User: The target is the histidine biosynthesis bifunctional protein HisIE, and the binder is a 71-residue minibinder.

Target sequence: MTGEPRPEFSRGLVPAIAQDAETGEVLMLAYQDEEAWDRTLATGRAWFHSRSRGLWQKGATSGNVLDIVEVRLDCDRDTVLLRVRPAGPTCHTGARSCFDVGGTIRRS

Starting binder: GDDDDDDDDEELAKGIAKRLKKQNPDLKASDDEIKEIAKDVAKALKKIFPDDPEKVKEEGAKLVAKALKES

Predicted complex (target, then binder):
Amino acid sequence: MTGEPRPEFSRGLVPAIAQDAETGEVLMLAYQDEEAWDRTLATGRAWFHSRSRGLWQKGATSGNVLDIVEVRLDCDRDTVLLRVRPAGPTCHTGARSCFDVGGTIRRS
Amino acid sequence: GDDDDDDDDEELAKGIAKRLKKQNPDLKASDDEIKEIAKDVAKALKKIFPDDPEKVKEEGAKLVAKALKES
Repeated sequence: MTGEPRPEFSRGLVPAIAQDAETGEVLMLAYQDEEAWDRTLATGRAWFHSRSRGLWQKGATSGNVLDIVEVRLDCDRDTVLLRVRPAGPTCHTGARSCFDVGGTIRRS
Repeated sequence: GDDDDDDDDEELAKGIAKRLKKQNPDLKASDDEIKEIAKDVAKALKKIFPDDPEKVKEEGAKLVAKALKES
């Protein structure tokens, strides 16, 4: 609906920070114009704008895209927070999360 | 209040820029470009790390460096 906020693009590009939604790690800073913002919402993947490249998608070549989990704006709508899930080559097979971290419980 | 945000953001941005230049002496960005980006990052990271200004400065310098070095 019309209640969805938008960044304030009238002054140019808006900074966008990507944060890992699971770990809280800050991953990168880039910038968005209106087209990059619209593509990010439409595709669920992080798109940015830079002077040297114009419109670009993070990970388009490497496959290490940033899947959008949540998008937040500050109250001034001049900074974008992209909470993402990085899509790496290892995918989420759970191998690392299964780390036997449940601990070692021995019953004798 | 409105008045606290400007002072905090400016101080954090100065710290980011200082760390950035120290850690990246070969950086070719102009002072104005660094200042603008550092201010953007300070504002954003303060929301992520609201009680840790040193973390904001450390992570901010890394983020700005990555952003300025993109190809």

What is the site like?

Advisor: It is mostly strands, with a hydrophobic surface that includes target P15, I17, V26, M28, L29 and Y31, bordered by loops bearing S52, D74 and D78. All structures and outcomes here are computed, not measured, with binding judged by how a structure predictor scores each interface. Each mutant is built on and compared with the best binder so far, called the reference.

User: What does I37P+D40N do?

Advisor: In binder helix 2, I37 grazes target L29 and Y31, while D40 rests on target P15 and hydrogen-bonds to Y31. The predicted effect is strongly negative. No reliable pose emerges. Proline may disrupt the helix and asparagine may weaken the hydrogen bond, but their effects cannot be separated.

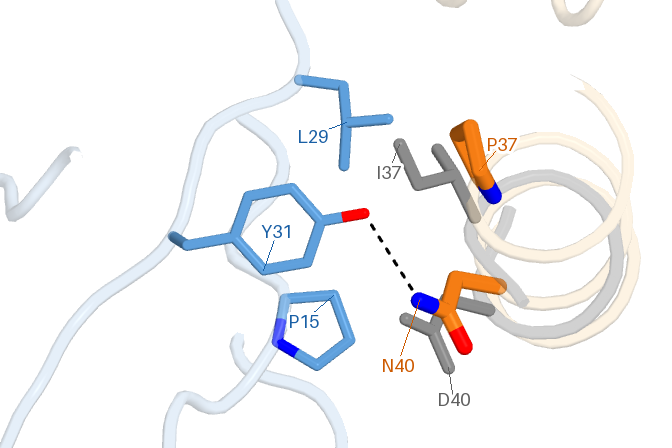
I37P+D40N beside target P15, L29 and Y31, with old side chains gray, new ones orange and target residues blue. In every panel, a dashed line is a polar contact in that particular model; only those that persist from model to model count as bonds in the text.

User: How about A67Y+S71D?

Advisor: A67, in helix 3, sits against target L29, and loop residue S71 brushes target S52. This mutant is more likely to bind, by the model, and becomes the reference. Y67 spreads across target L29, A30 and Y31, and D71 hydrogen-bonds to S52. The broader packing, the polar contact or both could be responsible.

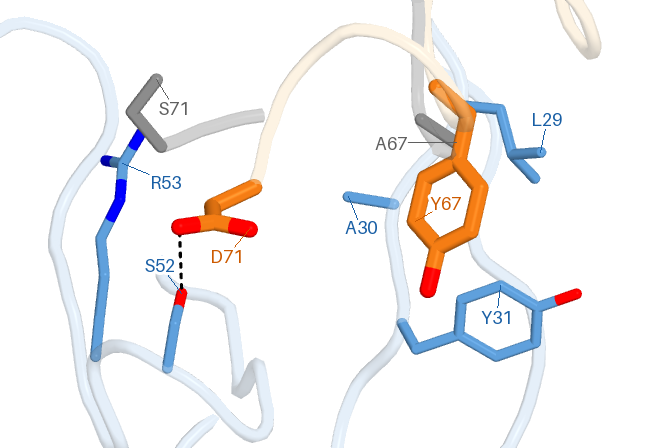
A67Y+S71D with target L29, A30, Y31, S52 and R53.

User: And D2P+I37T?

Advisor: D2, in a loop, has no lasting target contact, and I37 only skims target L29 and Y31. The pair is superior by the score and is carried forward. P2 remains free of the target and T37 touches it just as lightly, so contacts do not explain the gain.

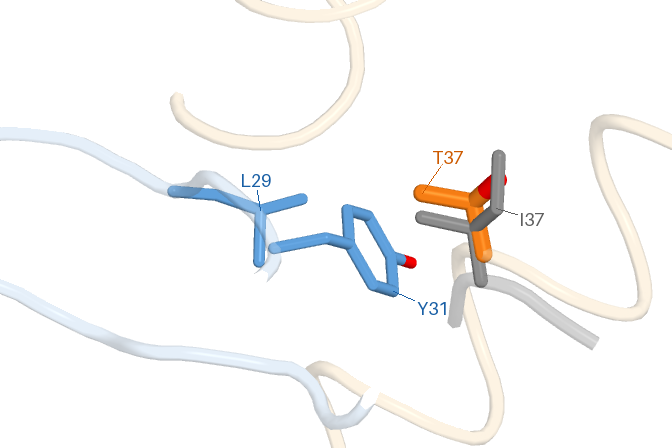
I37T near target L29 and Y31.

User: What happens with I48L?

Advisor: I48, in helix 2, leans on target V26. The predicted effect is neutral, so the reference stands. L48 meets target Q19 and L81 instead, perhaps trading one patch of packing for a comparable one.

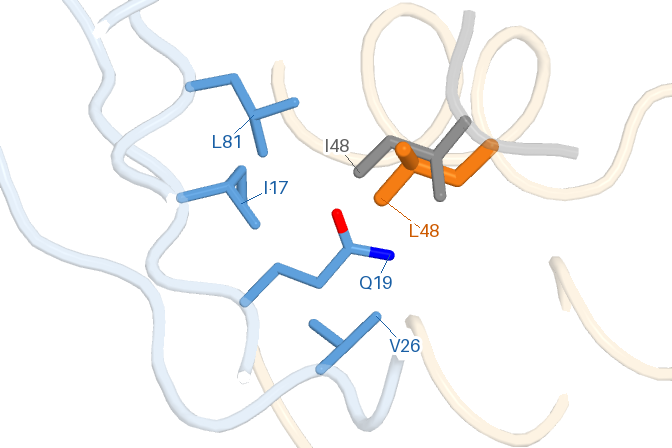
I48L among target I17, Q19, V26 and L81.

User: What about K47E+Y67V?

Advisor: K47, in helix 2, lies against target D74, and Y67 covers target L29 and Y31. These mutations are predicted to destabilize the complex greatly. The binder cannot be placed with confidence. Plausibly, glutamate repels D74 while valine gives up the ring's packing surface.

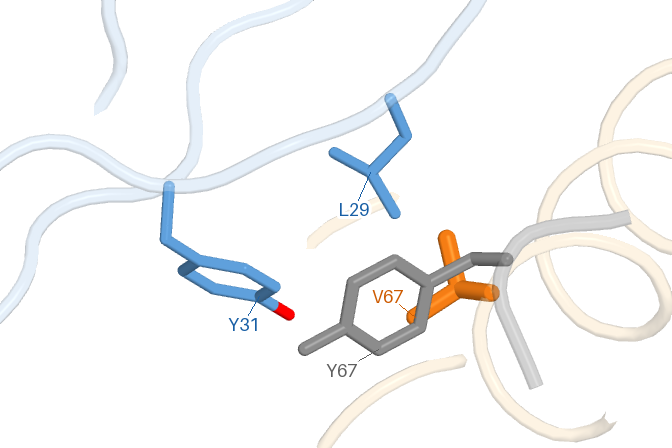
Y67V beside target L29 and Y31.

User: How does D40P+A44Q+L63V fare?

Advisor: D40 contacts target P15 and Y31, A44 in helix 2 touches target I17, and L63 in helix 3 meets target V26 and M28. The mutant is far inferior by the score, with no trustworthy pose. A distorted helix, a buried polar glutamine or valine's shorter reach could each contribute.

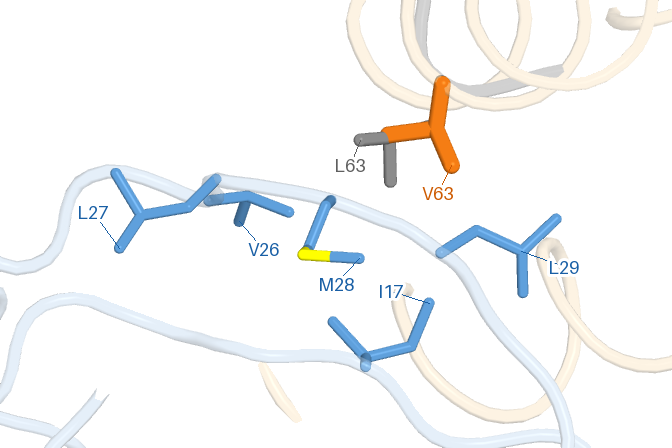
L63V, overlaid on the reference pose, with target I17, V26, L27, M28 and L29.

User: And L63K?

Advisor: L63 nestles against target V26 and M28. With lysine there, the design is much less likely to bind, by the model. No dependable pose is found, probably because a charge is costly to bury on this hydrophobic patch.

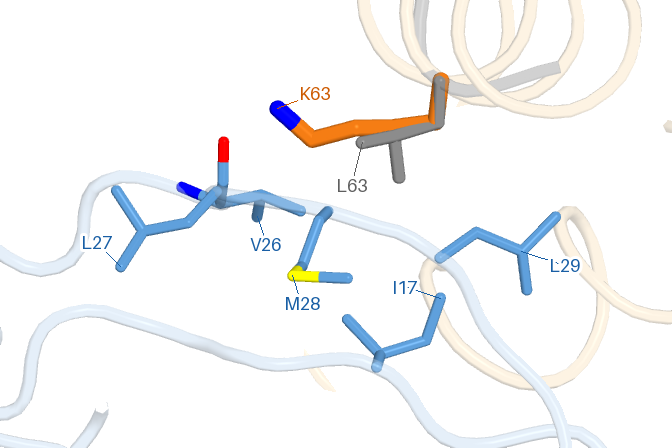
L63K, overlaid on the reference pose, with target I17, V26, L27, M28 and L29.

User: What comes of D40S+K43E+F49S?

Advisor: D40 hydrogen-bonds to target Y31, K43 in helix 2 forms a salt bridge with target D78, and loop residue F49 rests on target V26. The predicted effect is severely negative, and the binder's placement is uncertain. Charge repulsion, a lost hydrogen bond and lost aromatic packing are all possible causes.

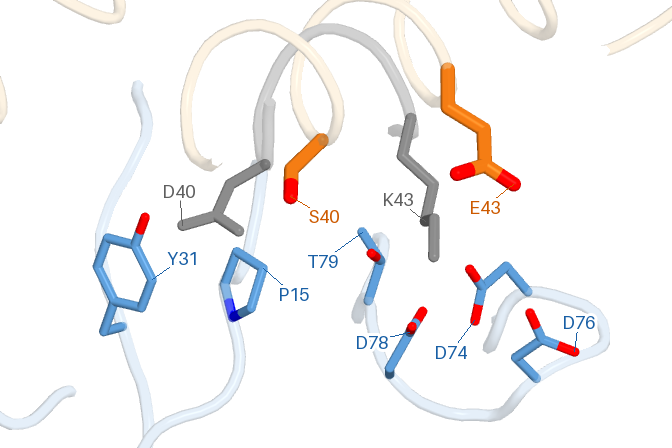
D40S+K43E with target P15, Y31, D74, D76, D78 and T79.

User: What does A44I do?

Advisor: A44 touches target I17. The mutation is predicted to stabilize the complex and joins the reference. I44 reaches target P15, I17 and T79, while binder K43 gains contact with T79 and binder L63 with I17. The larger hydrophobic side chain seems to fill space that alanine leaves empty.

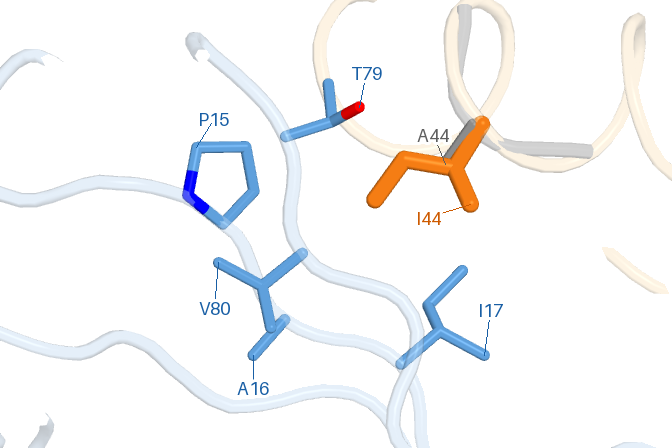
A44I among target P15, A16, I17, T79 and V80.

User: And Y67V by itself?

Advisor: Y67 spans target L29, A30 and Y31. Valine is far inferior by the score. It keeps L29 and Y31 but loses A30. Although binder L63 gains target L29, binder I44, K47 and I48 lose target P15, D74 and L81, respectively. This suggests that the ring helps seat the whole binder.

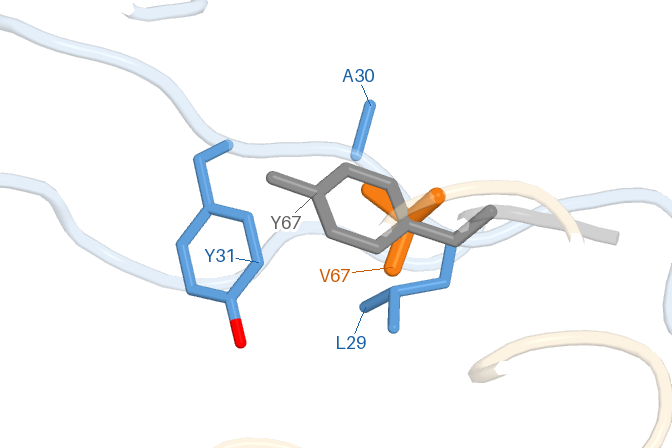
Y67V against target L29, A30 and Y31.

User: How about K46R+E59I?

Advisor: Neither K46 in helix 2 nor E59 in helix 3 consistently touches the target. The mutant is about as likely to bind, by the model, and is not kept. R46 stays unengaged, while I59 reaches target V26, a contact that apparently adds little.

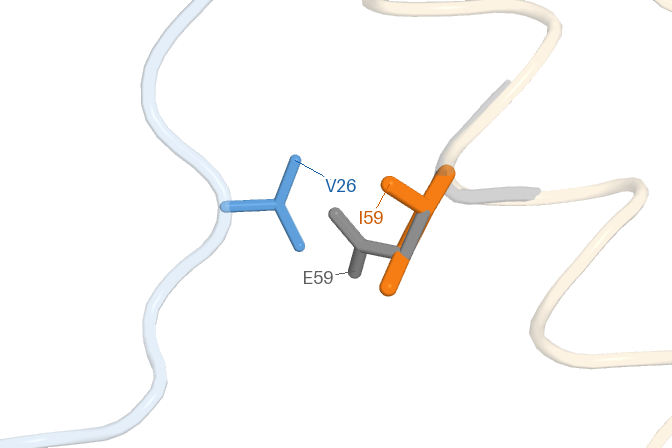
E59I beside target V26.

User: What happens with I44L+I48T?

Advisor: I44 sits on target P15, I17 and T79, and I48 on target L81. The pair is predicted to destabilize the complex markedly. L44 keeps those partners and adds target A16, and binder K47 gains a salt bridge to target D76, but T48 leaves L81 and merely grazes target Q19. Lost hydrophobic packing at 48 is a plausible cause, though leucine's shape may also matter.

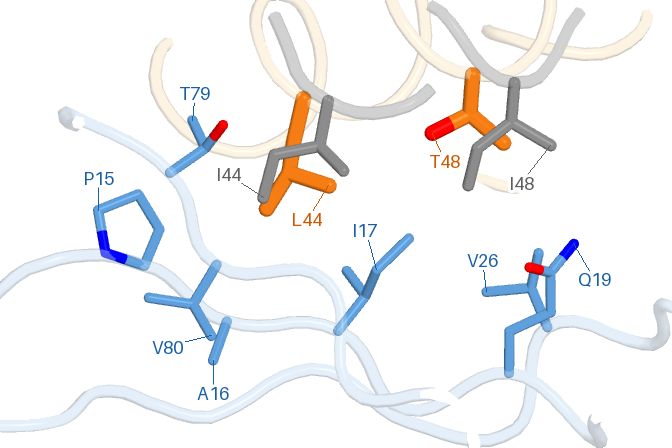
I44L+I48T with target P15, A16, I17, Q19, V26, T79 and V80.

User: And K62E?

Advisor: K62, in helix 3, makes no persistent target contact. The mutant is level by the score, leaving the reference unchanged. E62 makes none either, which probably explains why charge reversal is tolerated.

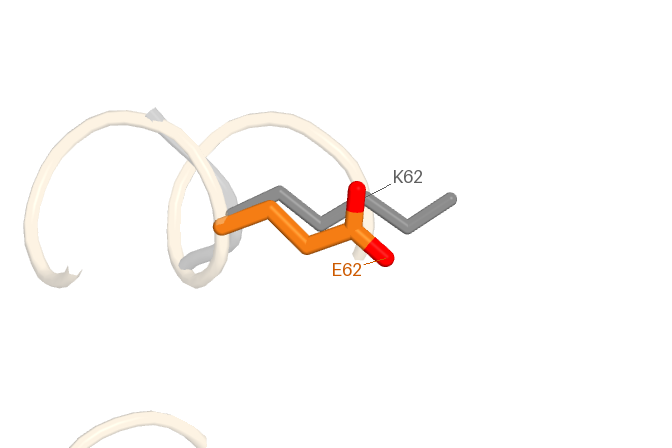
K62E, with no target residue near enough to draw.

User: What about Q23N+D32K+V41A?

Advisor: Q23 in helix 1 and D32 in helix 2 have no regular target partners, whereas V41 in helix 2 presses on target I17 and L29. The predicted effect is positive, and all three mutations enter the reference. N23 and K32 remain unengaged, and A41 only brushes I17 and L29, but binder I44 gains target A16 and binder E59 gains target V26. A smaller residue at 41 might let its neighbors settle closer, though no mutant isolates it.

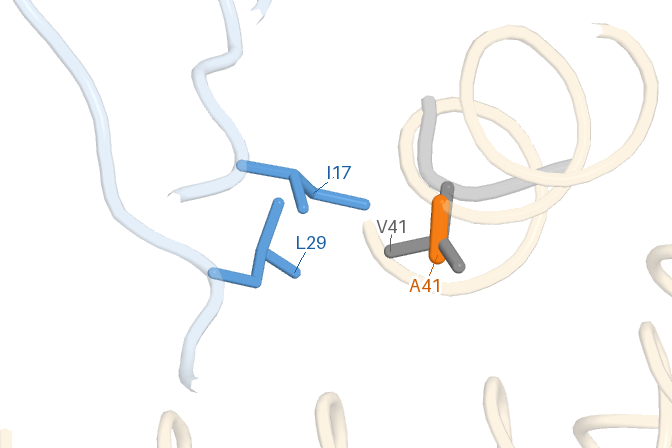
V41A near target I17 and L29.

User: How does D40F+K47H+D71E fare?

Advisor: D40 hydrogen-bonds to target Y31, K47 forms a salt bridge with target D74, and D71 hydrogen-bonds to target S50 and S52. By the model, this mutant is far less likely to bind. F40 touches target P15 and Y31 without the hydrogen bond, H47 disengages, and E71 bonds to the backbone of target R51 instead. Binder T37 and K43 gain contacts, but I44 and I48 lose packing. The original polar pairings may together keep the hydrophobic face aligned.

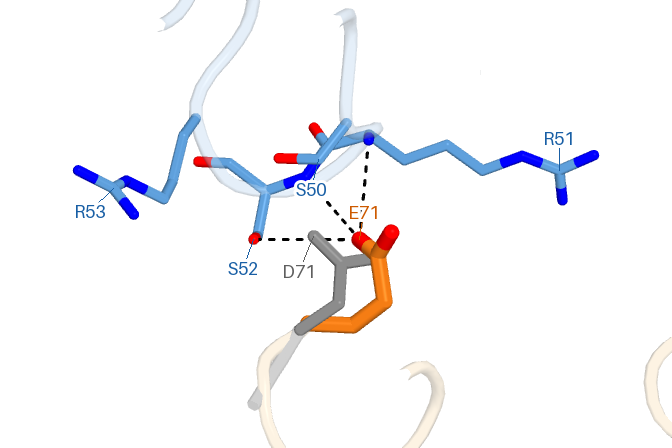
D71E beside target S50, R51, S52 and R53.

User: And D5S?

Advisor: D5 lies in a loop without sustained target contact. The mutation is predicted to leave the complex's stability about the same and is not adopted. S5 also finds no partner, so this position likely matters little to the interface.

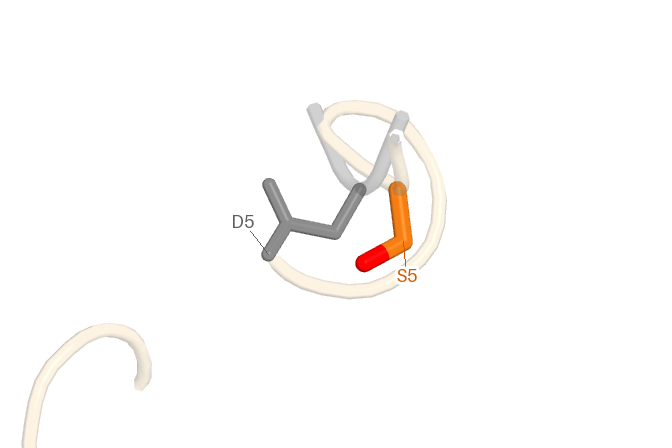
D5S, with no target residue near enough to draw.

User: Which design is best overall?

Advisor: The one carrying D2P+Q23N+D32K+I37T+V41A+A44I+A67Y+S71D is far superior to the start by the score, and its interface is confidently predicted.

Final binder: GPDDDDDDDEELAKGIAKRLKKNNPDLKASDKEIKETAKDAAKILKKIFPDDPEKVKEEGAKLVAKYLKED

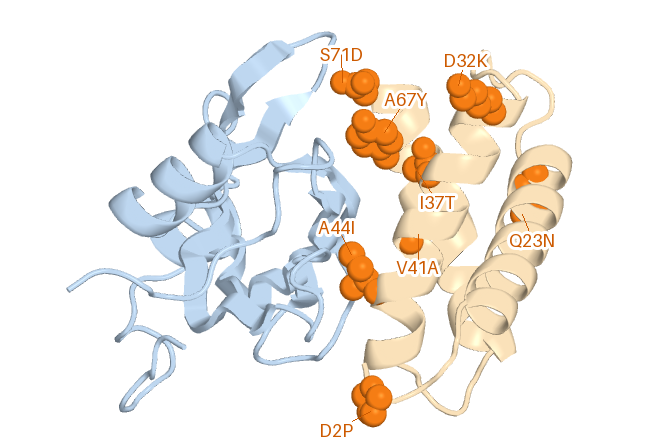
The final complex, with the target pale blue, the binder pale orange and side chains that differ from the start as orange spheres.

User: What does this target want from a binder?

Advisor: The predictions favor two helices laying hydrophobic side chains across the target's strands. Single mutations give the clearest evidence: isoleucine over alanine at binder 44, facing target P15, I17 and T79; leucine over lysine at 63, facing target V26 and M28; and tyrosine over valine at 67, covering target L29 to Y31. Binder L45, I48 and F49 extend this face, with leucine tolerated at 48 and a small residue acceptable at 41.

Around it, the favored design pairs binder K43 and K47 with target D78 and D74. Hydrogen bonds link binder D40 to target Y31, K66 to the backbone of target L27, and D71 to target S50 and S52.

The predictions argue against lysine at 63 and shrinking 67. Less certainly, because these mutations come in combinations, they also disfavor proline in helix 2, acidic residues facing the target's aspartates, polar residues at 44, 48 or 49, and replacing D40.